Target, a PpiC domain-containing protein from Nitrospinota: MAGATHQIQIRHILVEKKEVADLLIETITSIPTETGRVQMLMKLAAKYSICPESKEDGGNLGWLEVGWNKNDPRQPRGGFKSLDNTELNDFILDGVEKMTLMKGKVFGPFESYEGFHVGIICQEVKLDRIL

Starting minibinder: GPGESPFDKGLSPAQKRESAATMANFQAKLLRGFIASPKRLSRAFDDYLAEGMKHSPPEVRALLRQLRAQ

Predicted starting complex, target first:
């Protein structure tokens, strides 16, 4: 457990209407490359997202820790990264665990108390403990 | 230049054109939906219309003018 790392970087677009979220997903999904999908999501977030924290940085919500279990005594203690929106955070972590969310694939629409999220895992760091 | 995104850095000219076309297609579909069902317009949407009139392709500008005339 010490030295093992699994972190993902999330970008999202937050909108008020499901119909707009659906169109965002259609648009991003139409792009055949992962790099292109992430880049289009960043451009769309900057123009259309109502999320003030992330809008100007291409929808960037930062990093979150995957697979951290506070009840496992072998896991590192201390700060772990999570999203302030706990509904979105839990949805993303569940999706990664069930393999319905993966790097470079647009996900959503997901409705939280903030509105509809269209997101992507744009970076992933997974370092296994060797020892 | 006008209409250029800060997220286009490192793209070839062909990639920039493809990206711009994808963005324009999204914008056109969004605007056609608003034209067909002009429900709510917010203050942020008014700013979007004004910015779009300055920096959008001709097709998108035509749709923006149509929406504004409603």
């Amino acid at each position: 457990m010490a030295g093992a790392t699994h972190q993902i970087q999330i970008r999202h677009i937050l909108v008020e209407k499901k119909e707009v979220a659906d169109l965002l997903i259609e648009t991003i999904t139409s792009i055949p490359t992962e790099t292109g999908r992430v880049q289009m999501l960043m451009k769309l977030a900057a123009k259309y997202s109502i999320c003030p924290e992330s809008k100007e940085d291409g929808g960037n919500l930062g990093w979150l820790e995957v697979g951290w279990n506070k009840n496992d005594p072998r896991q590192p203690r201390g700060g772990f990264k999570s999203l302030d929106n706990t509904e979105l955070n839990d949805f993303i972590l569940d999706g990664v665990e069930k393999m319905t969310l993966m790097k470079g694939k647009v996900f959503g629409p997901f409705e939280s108390y903030e509105g509809f999220h269209v997101g992507i895992i744009c970076q992933e760091v997974k370092l296994d403990r060797i020892l | 230049g006008p209409g250029e995104s800060p997220f286009d850095k490192g793209l070839s000219p062909a990639q920039k054109r493809e990206s711009a076309a994808t963005m324009a297609n999204f914008q056109a579909k969004l605007l056609r939906g608003f034209i067909a069902s002009p429900k709510r317009l917010s203050r942020a949407f008014d700013d979007y219309l004004a910015e779009g009139m300055k920096h959008s392709p001709p097709e998108v500008r035509a749709l923006l003018r149509q929406l504004r005339a409603q």

All structures and binding effects described here were computed, not measured.

## Step 1: positions 26, 29 and 30

Compared with the starting design, the binder carrying F to Y at position 26, K to S at 29 and L to M at 30 showed a large loss of predicted affinity. These positions lay on the binder's first helix. F26 had nestled among target L23, L24, T27, L44 and Y48, K29 had paired with target E26, and L30 had covered target V20 and L23. The variant could not be placed reliably, and no one mutation could be blamed.

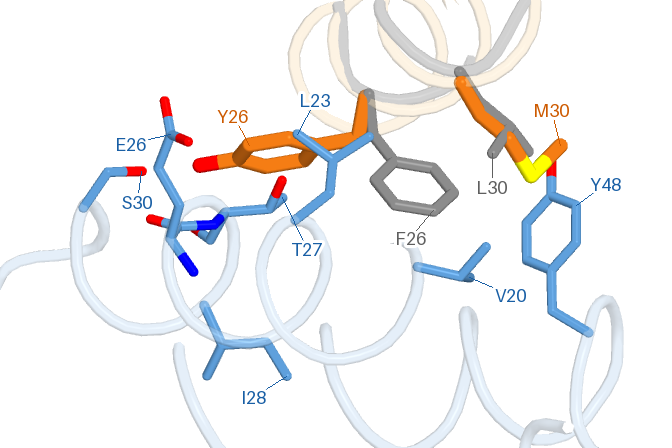
F to Y at 26 and L to M at 30, overlaid on the earlier pose, with old side chains gray, new ones orange and target residues, including V20, L23 and Y48, blue. Here and below, any dashes link polar atoms that lie close in one sampled model; the description keeps to bonds found in a majority of the models.

## Step 2: positions 7, 30 and 48

F to Y at position 7, L to I at 30 and Y to F at 48 together hardly moved predicted binding. In the binder's opening loop, Y7 kept the old contacts with target M42, K43 and G58, reached A46 and hydrogen-bonded to the G58 backbone. Binder I30 lost target V20, which binder F45 picked up, while F48 still lay against target Y48. None of the mutations was kept.

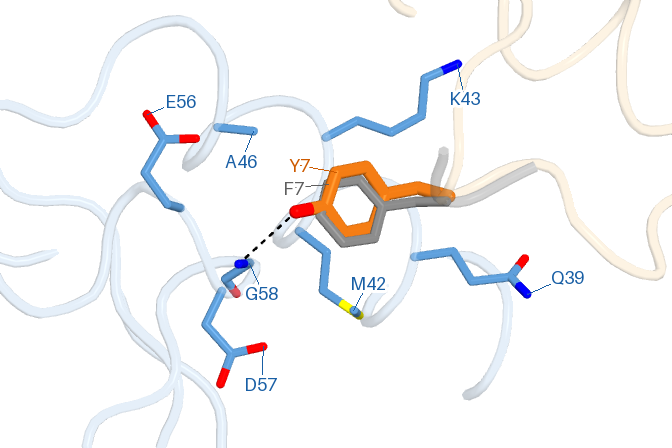
F to Y at 7, beside target M42, K43, A46 and G58.

## Step 3: positions 7, 11 and 29

All told, the variant with F to K at position 7, L to Y at 11 and K to P at 29 was predicted to bind far more weakly. No dependable bound arrangement emerged. Lysine would put a positive charge where a ring had rested on target K43, and proline would remove the salt bridge to target E26 and could distort the first helix. Either might have contributed.

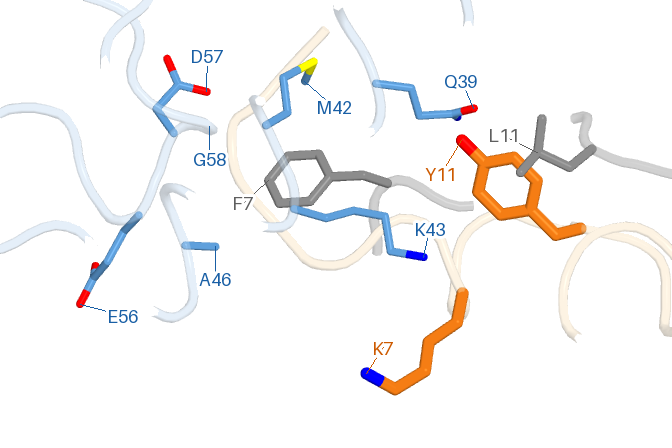
F to K at 7 and L to Y at 11, overlaid on the earlier pose near target Q39, M42 and K43.

## Step 4: position 28

Where A to K at position 28 was made, predicted affinity climbed, and this became the running best. Neither side chain at this first-helix site made lasting contact with the target. However, binder Y48, on the second helix, gained hydrogen bonds to the backbone of target Y48 and S49. The benefit was probably indirect, perhaps a shift in how the helices sat.

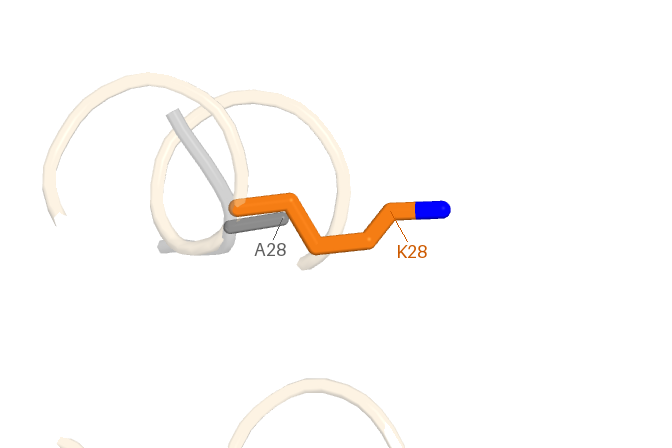
A to K at 28, with no target residue near enough to draw.

## Step 5: position 22

Assessed for binding, the variant with T to I at position 22 was predicted to hold the target less strongly than the running best. The first-helix threonine had leaned on target M40, and isoleucine reached I31 as well. But binder Q27 lost its hydrogen bond to target Y48, and binder S5 and M23 came away from target K43 and K47, respectively. Those losses may have outweighed the extra packing.

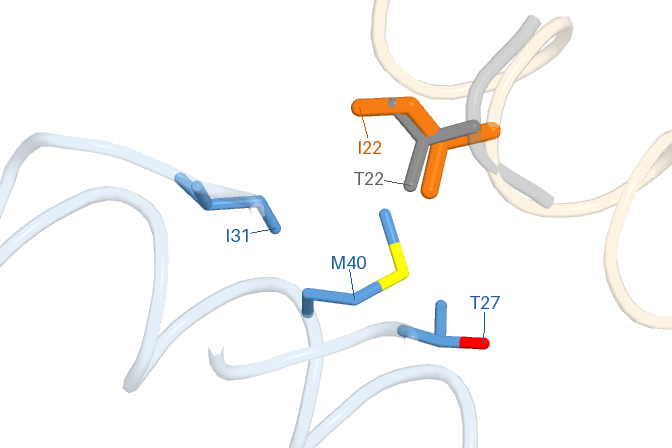
T to I at 22, among target T27, I31 and M40.

## Step 6: position 11

In the variant with L to R at position 11, the modelled association was far weaker than in the running best. This loop leucine had only grazed target Q39, whereas arginine lay against it and made a hydrogen bond. Meanwhile, binder Y48 lost its bond to the backbone of target Y48. A long, positive side chain may have been unwelcome here, though the contacts did not explain so large a drop.

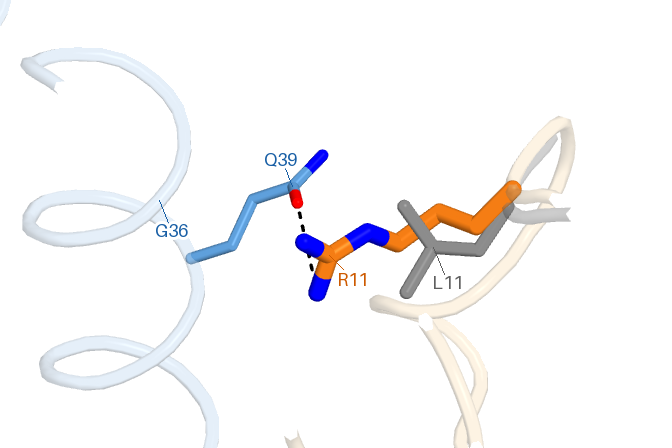
L to R at 11, near target G36 and Q39.

## Step 7: position 34

Compared with the running best, the binder carrying F to I at position 34 lost predicted affinity. The ring, late in the first helix, had just brushed target V20, and isoleucine made no persistent contact. Binder L30 also left target L23, and binder Y48 lost its hydrogen bonds to the target backbone. The phenylalanine may have helped position these other side chains.

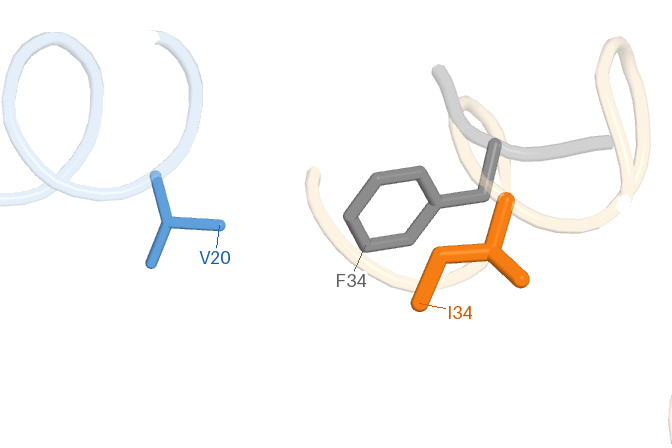
F to I at 34, near target V20.

## Step 8: position 7

F to Y at position 7, examined by itself, did not appreciably move predicted binding. Either ring rested against target M42, K43 and G58, and the hydroxyl again bonded to the G58 backbone. An exposed hydrogen bond often just replaces one to water, which could explain the lack of gain. F7 stayed.

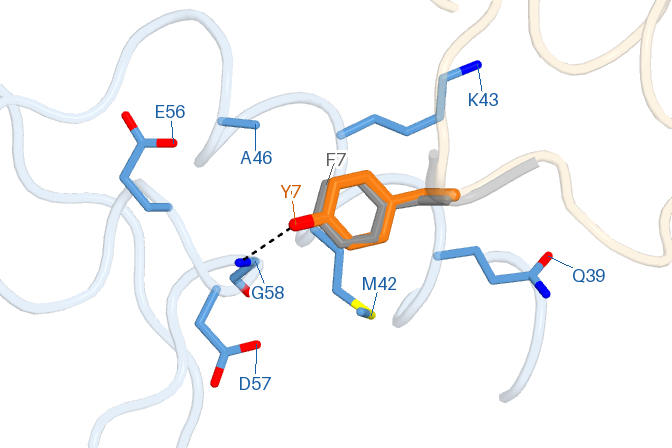
F to Y at 7, with target M42, K43 and G58.

## Step 9: position 30

All told, the variant with L to A at position 30 was predicted to bind more weakly. Leucine had spanned target V20 and L23, whereas alanine scarcely reached L23, and binder Y48 lost its bonds to the target backbone. A methyl group was probably too small to cover this hydrophobic patch.

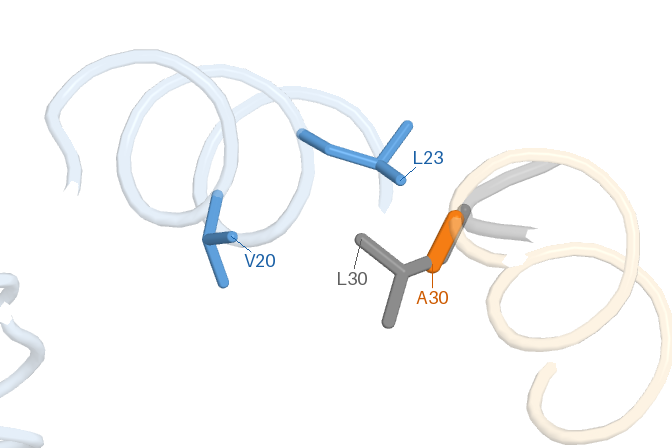
L to A at 30, beside target V20 and L23.

## Step 10: position 29

Where K to R at position 29 was made, computed affinity fell. Like lysine, arginine lay across target L23 and formed a salt bridge with E26, so the local contacts offered no explanation. Farther off, the hydrogen bonds from binder Y48 to the target backbone disappeared, suggesting that even this conservative mutation altered the binder's seating.

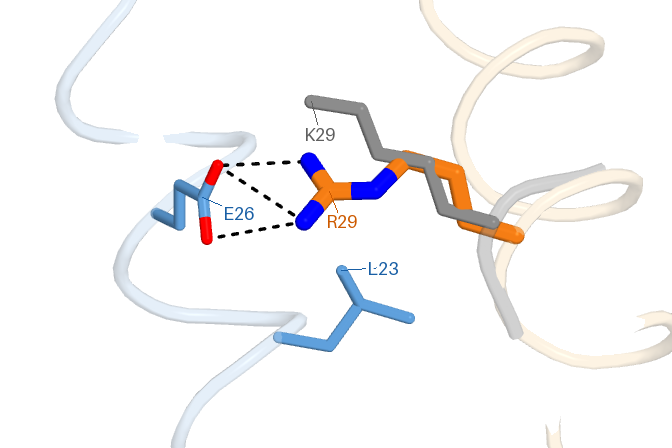
K to R at 29, beside target L23 and E26.

## Step 11: positions 22, 41 and 46

When T to I at position 22, L to P at 41 and D to L at 46 were assessed together, the variant was predicted to bind more strongly than the running best. All three were carried forward. I22 again added target I31 to its contact with M40, this time without the losses elsewhere. In the loop between the binder's helices, L41 had skimmed target K17, while proline had no stable partner. Neither residue at 46, in the second helix, engaged the target.

Since I22 alone had hurt, one or both companions evidently mattered, perhaps by stiffening the loop or adjusting helix packing.

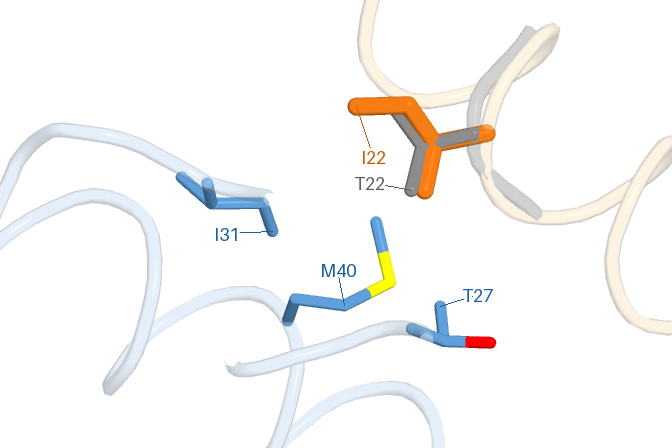
T to I at 22, with target T27, I31 and M40.

## Step 12: position 27

In the variant with Q to E at position 27, the predicted hold on the target was stronger, and it became the running best. Glutamine, midway along the first helix, had hydrogen-bonded to target Y48. Glutamate kept that bond, packed against the tyrosine and added a salt bridge to target K47. Binder S56 replaced the G52 backbone as a partner for that lysine, and binder F45 and Y48 gained target V20 and I50, respectively. Adding a complementary charge with almost no change in shape was the likely advantage.

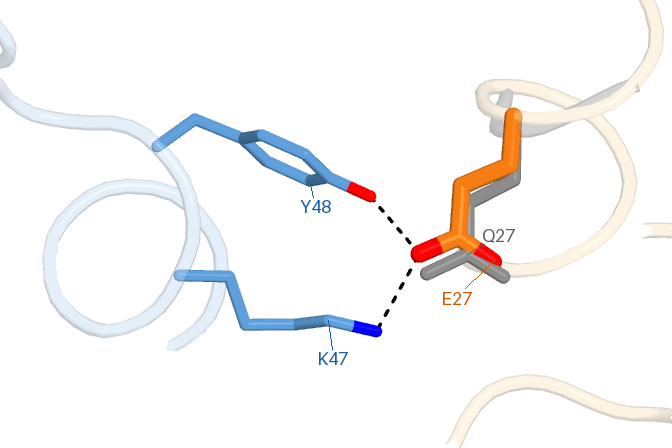
Q to E at 27, beside target K47 and Y48.

## Step 13: position 30

Relative to the running best, the binder carrying L to R at position 30 showed a loss of predicted affinity. Arginine kept target V20 but gave up L23. Binder F45 also came off target K17 and V20, and binder Y48 off target I50. Together with the alanine result, this suggested a need for nonpolar bulk here.

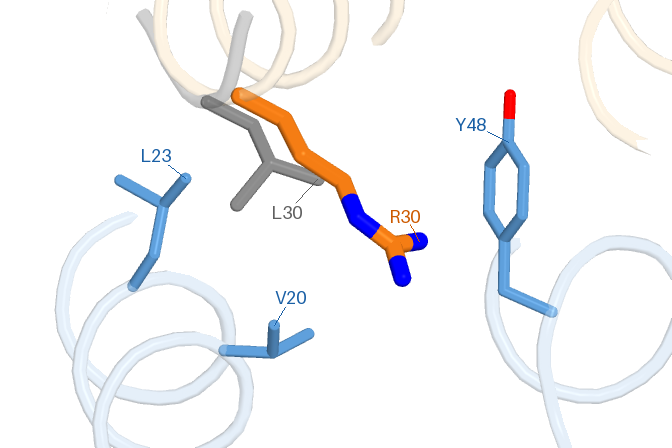
L to R at 30, near target V20, L23 and Y48.

## Step 14: position 26

F to V at position 26 was worth a look, because it left predicted binding about the same. Valine retained target L23 and T27 but no longer reached L24, L44 or Y48, and binder K29 lost its salt bridge to target E26. The contacts did not explain why this cost so little. F26 was retained.

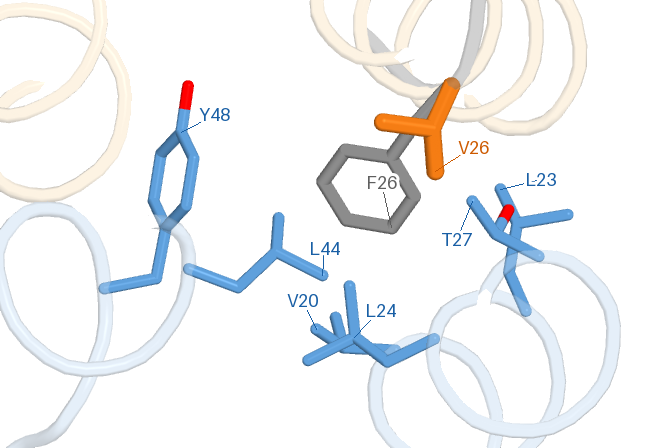
F to V at 26, facing target L23, L24, T27, L44 and Y48.

## Step 15: position 26

All told, the variant with F to W at position 26 was predicted to bind much like the running best. Tryptophan kept the phenylalanine's partners and extended to target V20. This hydrophobic surface apparently accepted a range of sizes without rewarding extra bulk, and the mutation was not kept.

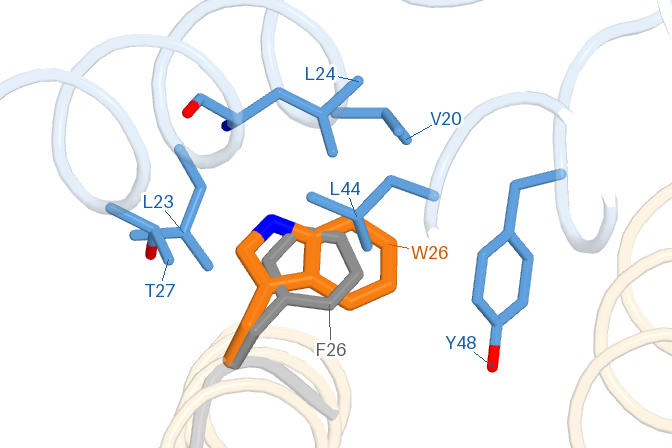
F to W at 26, facing target V20, L23, L44 and Y48.

## Step 16: positions 19, 27 and 52

Where S to Y at position 19, E to Y at 27 and G to L at 52 were made, predicted affinity dropped sharply. On the first helix, Y19 traded serine's hydrogen bond to target K43 for packing against G36 and M40. Y27 gave up glutamate's bonds to target K47 and Y48, only grazing the lysine. On the second helix, L52 pressed against those same target residues, which glycine had hardly reached. The new packing probably failed to repay the lost polar interactions, though the effects could not be separated.

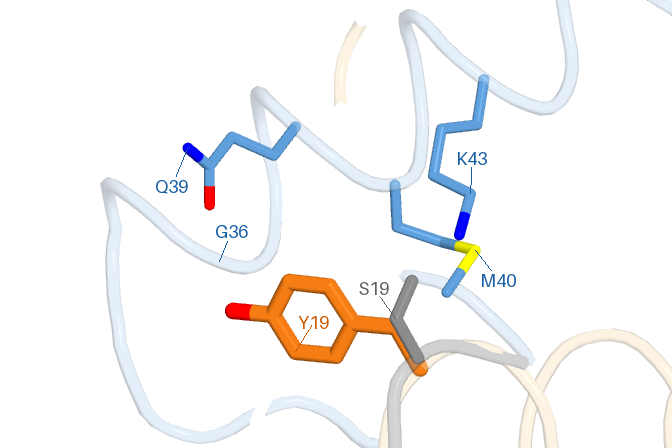
S to Y at 19, near target G36, M40 and K43.

## Step 17: position 27

On assessment, the variant with E to K at position 27 was predicted to bind less strongly than the running best. The salt bridge to target K47 and hydrogen bond to target Y48 vanished, leaving only a glancing contact with the tyrosine. Binder F45 also lost target K17 and V20. This charge reversal supported the idea that target K47 preferred an acidic neighbour.

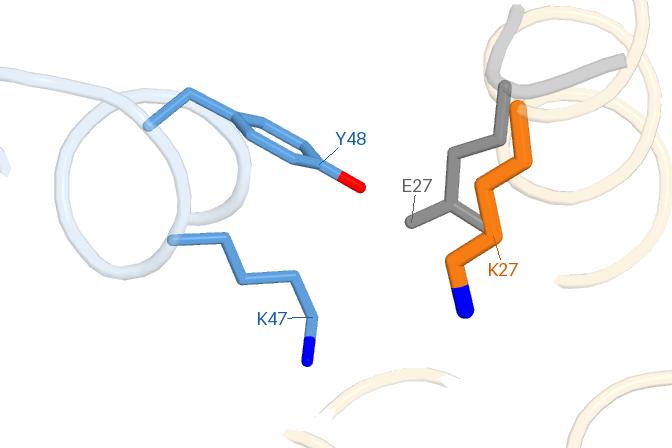
E to K at 27, beside target K47 and Y48.

## Step 18: position 11

In the variant with L to N at position 11, the modelled association was about as strong as in the running best, which stood. Asparagine turned leucine's faint contact with target Q39 into a hydrogen bond. Arginine had also bonded there, so its penalty more likely came from charge or length.

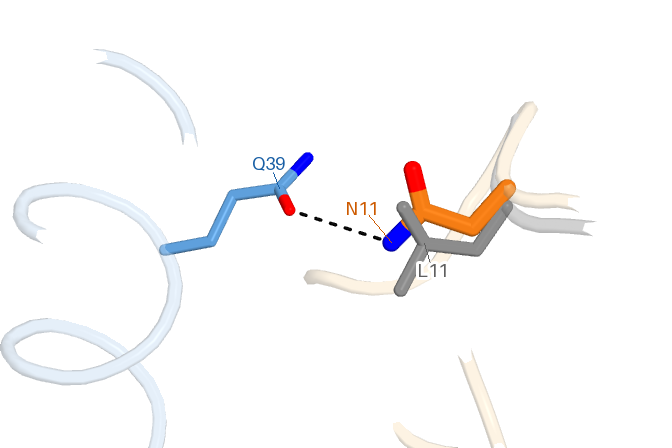
L to N at 11, beside target Q39.

## Step 19: position 11

Compared with the running best, the binder carrying L to T at position 11 showed essentially no change in predicted affinity. Threonine, like leucine, only brushed target Q39, consistent with a peripheral site tolerant of modest, uncharged side chains. L11 stayed.

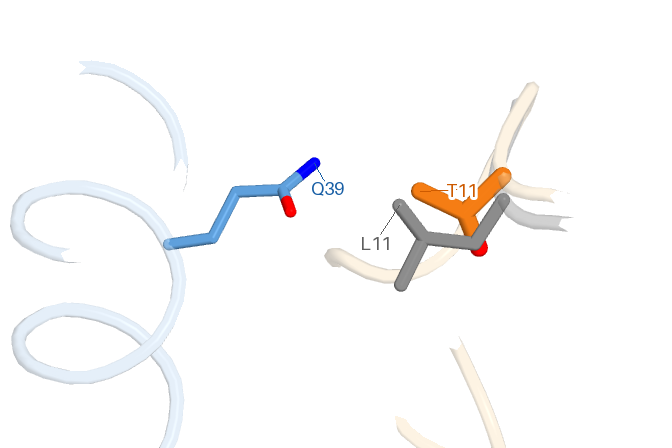
L to T at 11, beside target Q39.

## The overall best

The design from step 12 finished best, with predicted binding far stronger than at the start. It carried T to I at position 22, Q to E at 27, A to K at 28, L to P at 41 and D to L at 46, and its interface was modelled with confidence.

Final sequence: GPGESPFDKGLSPAQKRESAAIMANFEKKLLRGFIASPKRPSRAFLDYLAEGMKHSPPEVRALLRQLRAQ

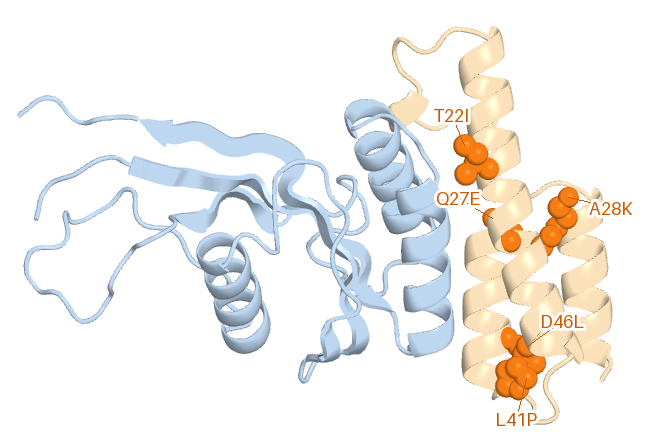
The whole final complex, with the target pale blue, the binder pale orange and side chains changed from the start as orange spheres.

## What this target wanted

The predictions favored a helix laying nonpolar side chains across the target's helices. Binder I22 met target I31 and M40, binder M23 met target K43, L44 and K47, and binder F26 and L30 covered the patch around target L23. Position 26 tolerated valine or tryptophan, whereas 30 did better with leucine than with alanine or arginine. Aromatic binder residues F34, F45 and Y48 extended this surface, and F7 supplied a ring against target M42 and G58.

Around that core, the favored design gave the target's lysines acidic or hydroxyl partners: binder D8 and S19 for target K43, and binder E27 and S56 for target K47. Of these, only E27 was tested alone. Binder K28 helped without direct contact, and I22 was favored only alongside P41 and L46.

The predictions argued against arginine at binder positions 11 and 29, lysine at 27 and isoleucine at 34. They also favored preserving the hydrogen bond from binder Y48 to the backbone of target Y48, whose loss accompanied many of the setbacks.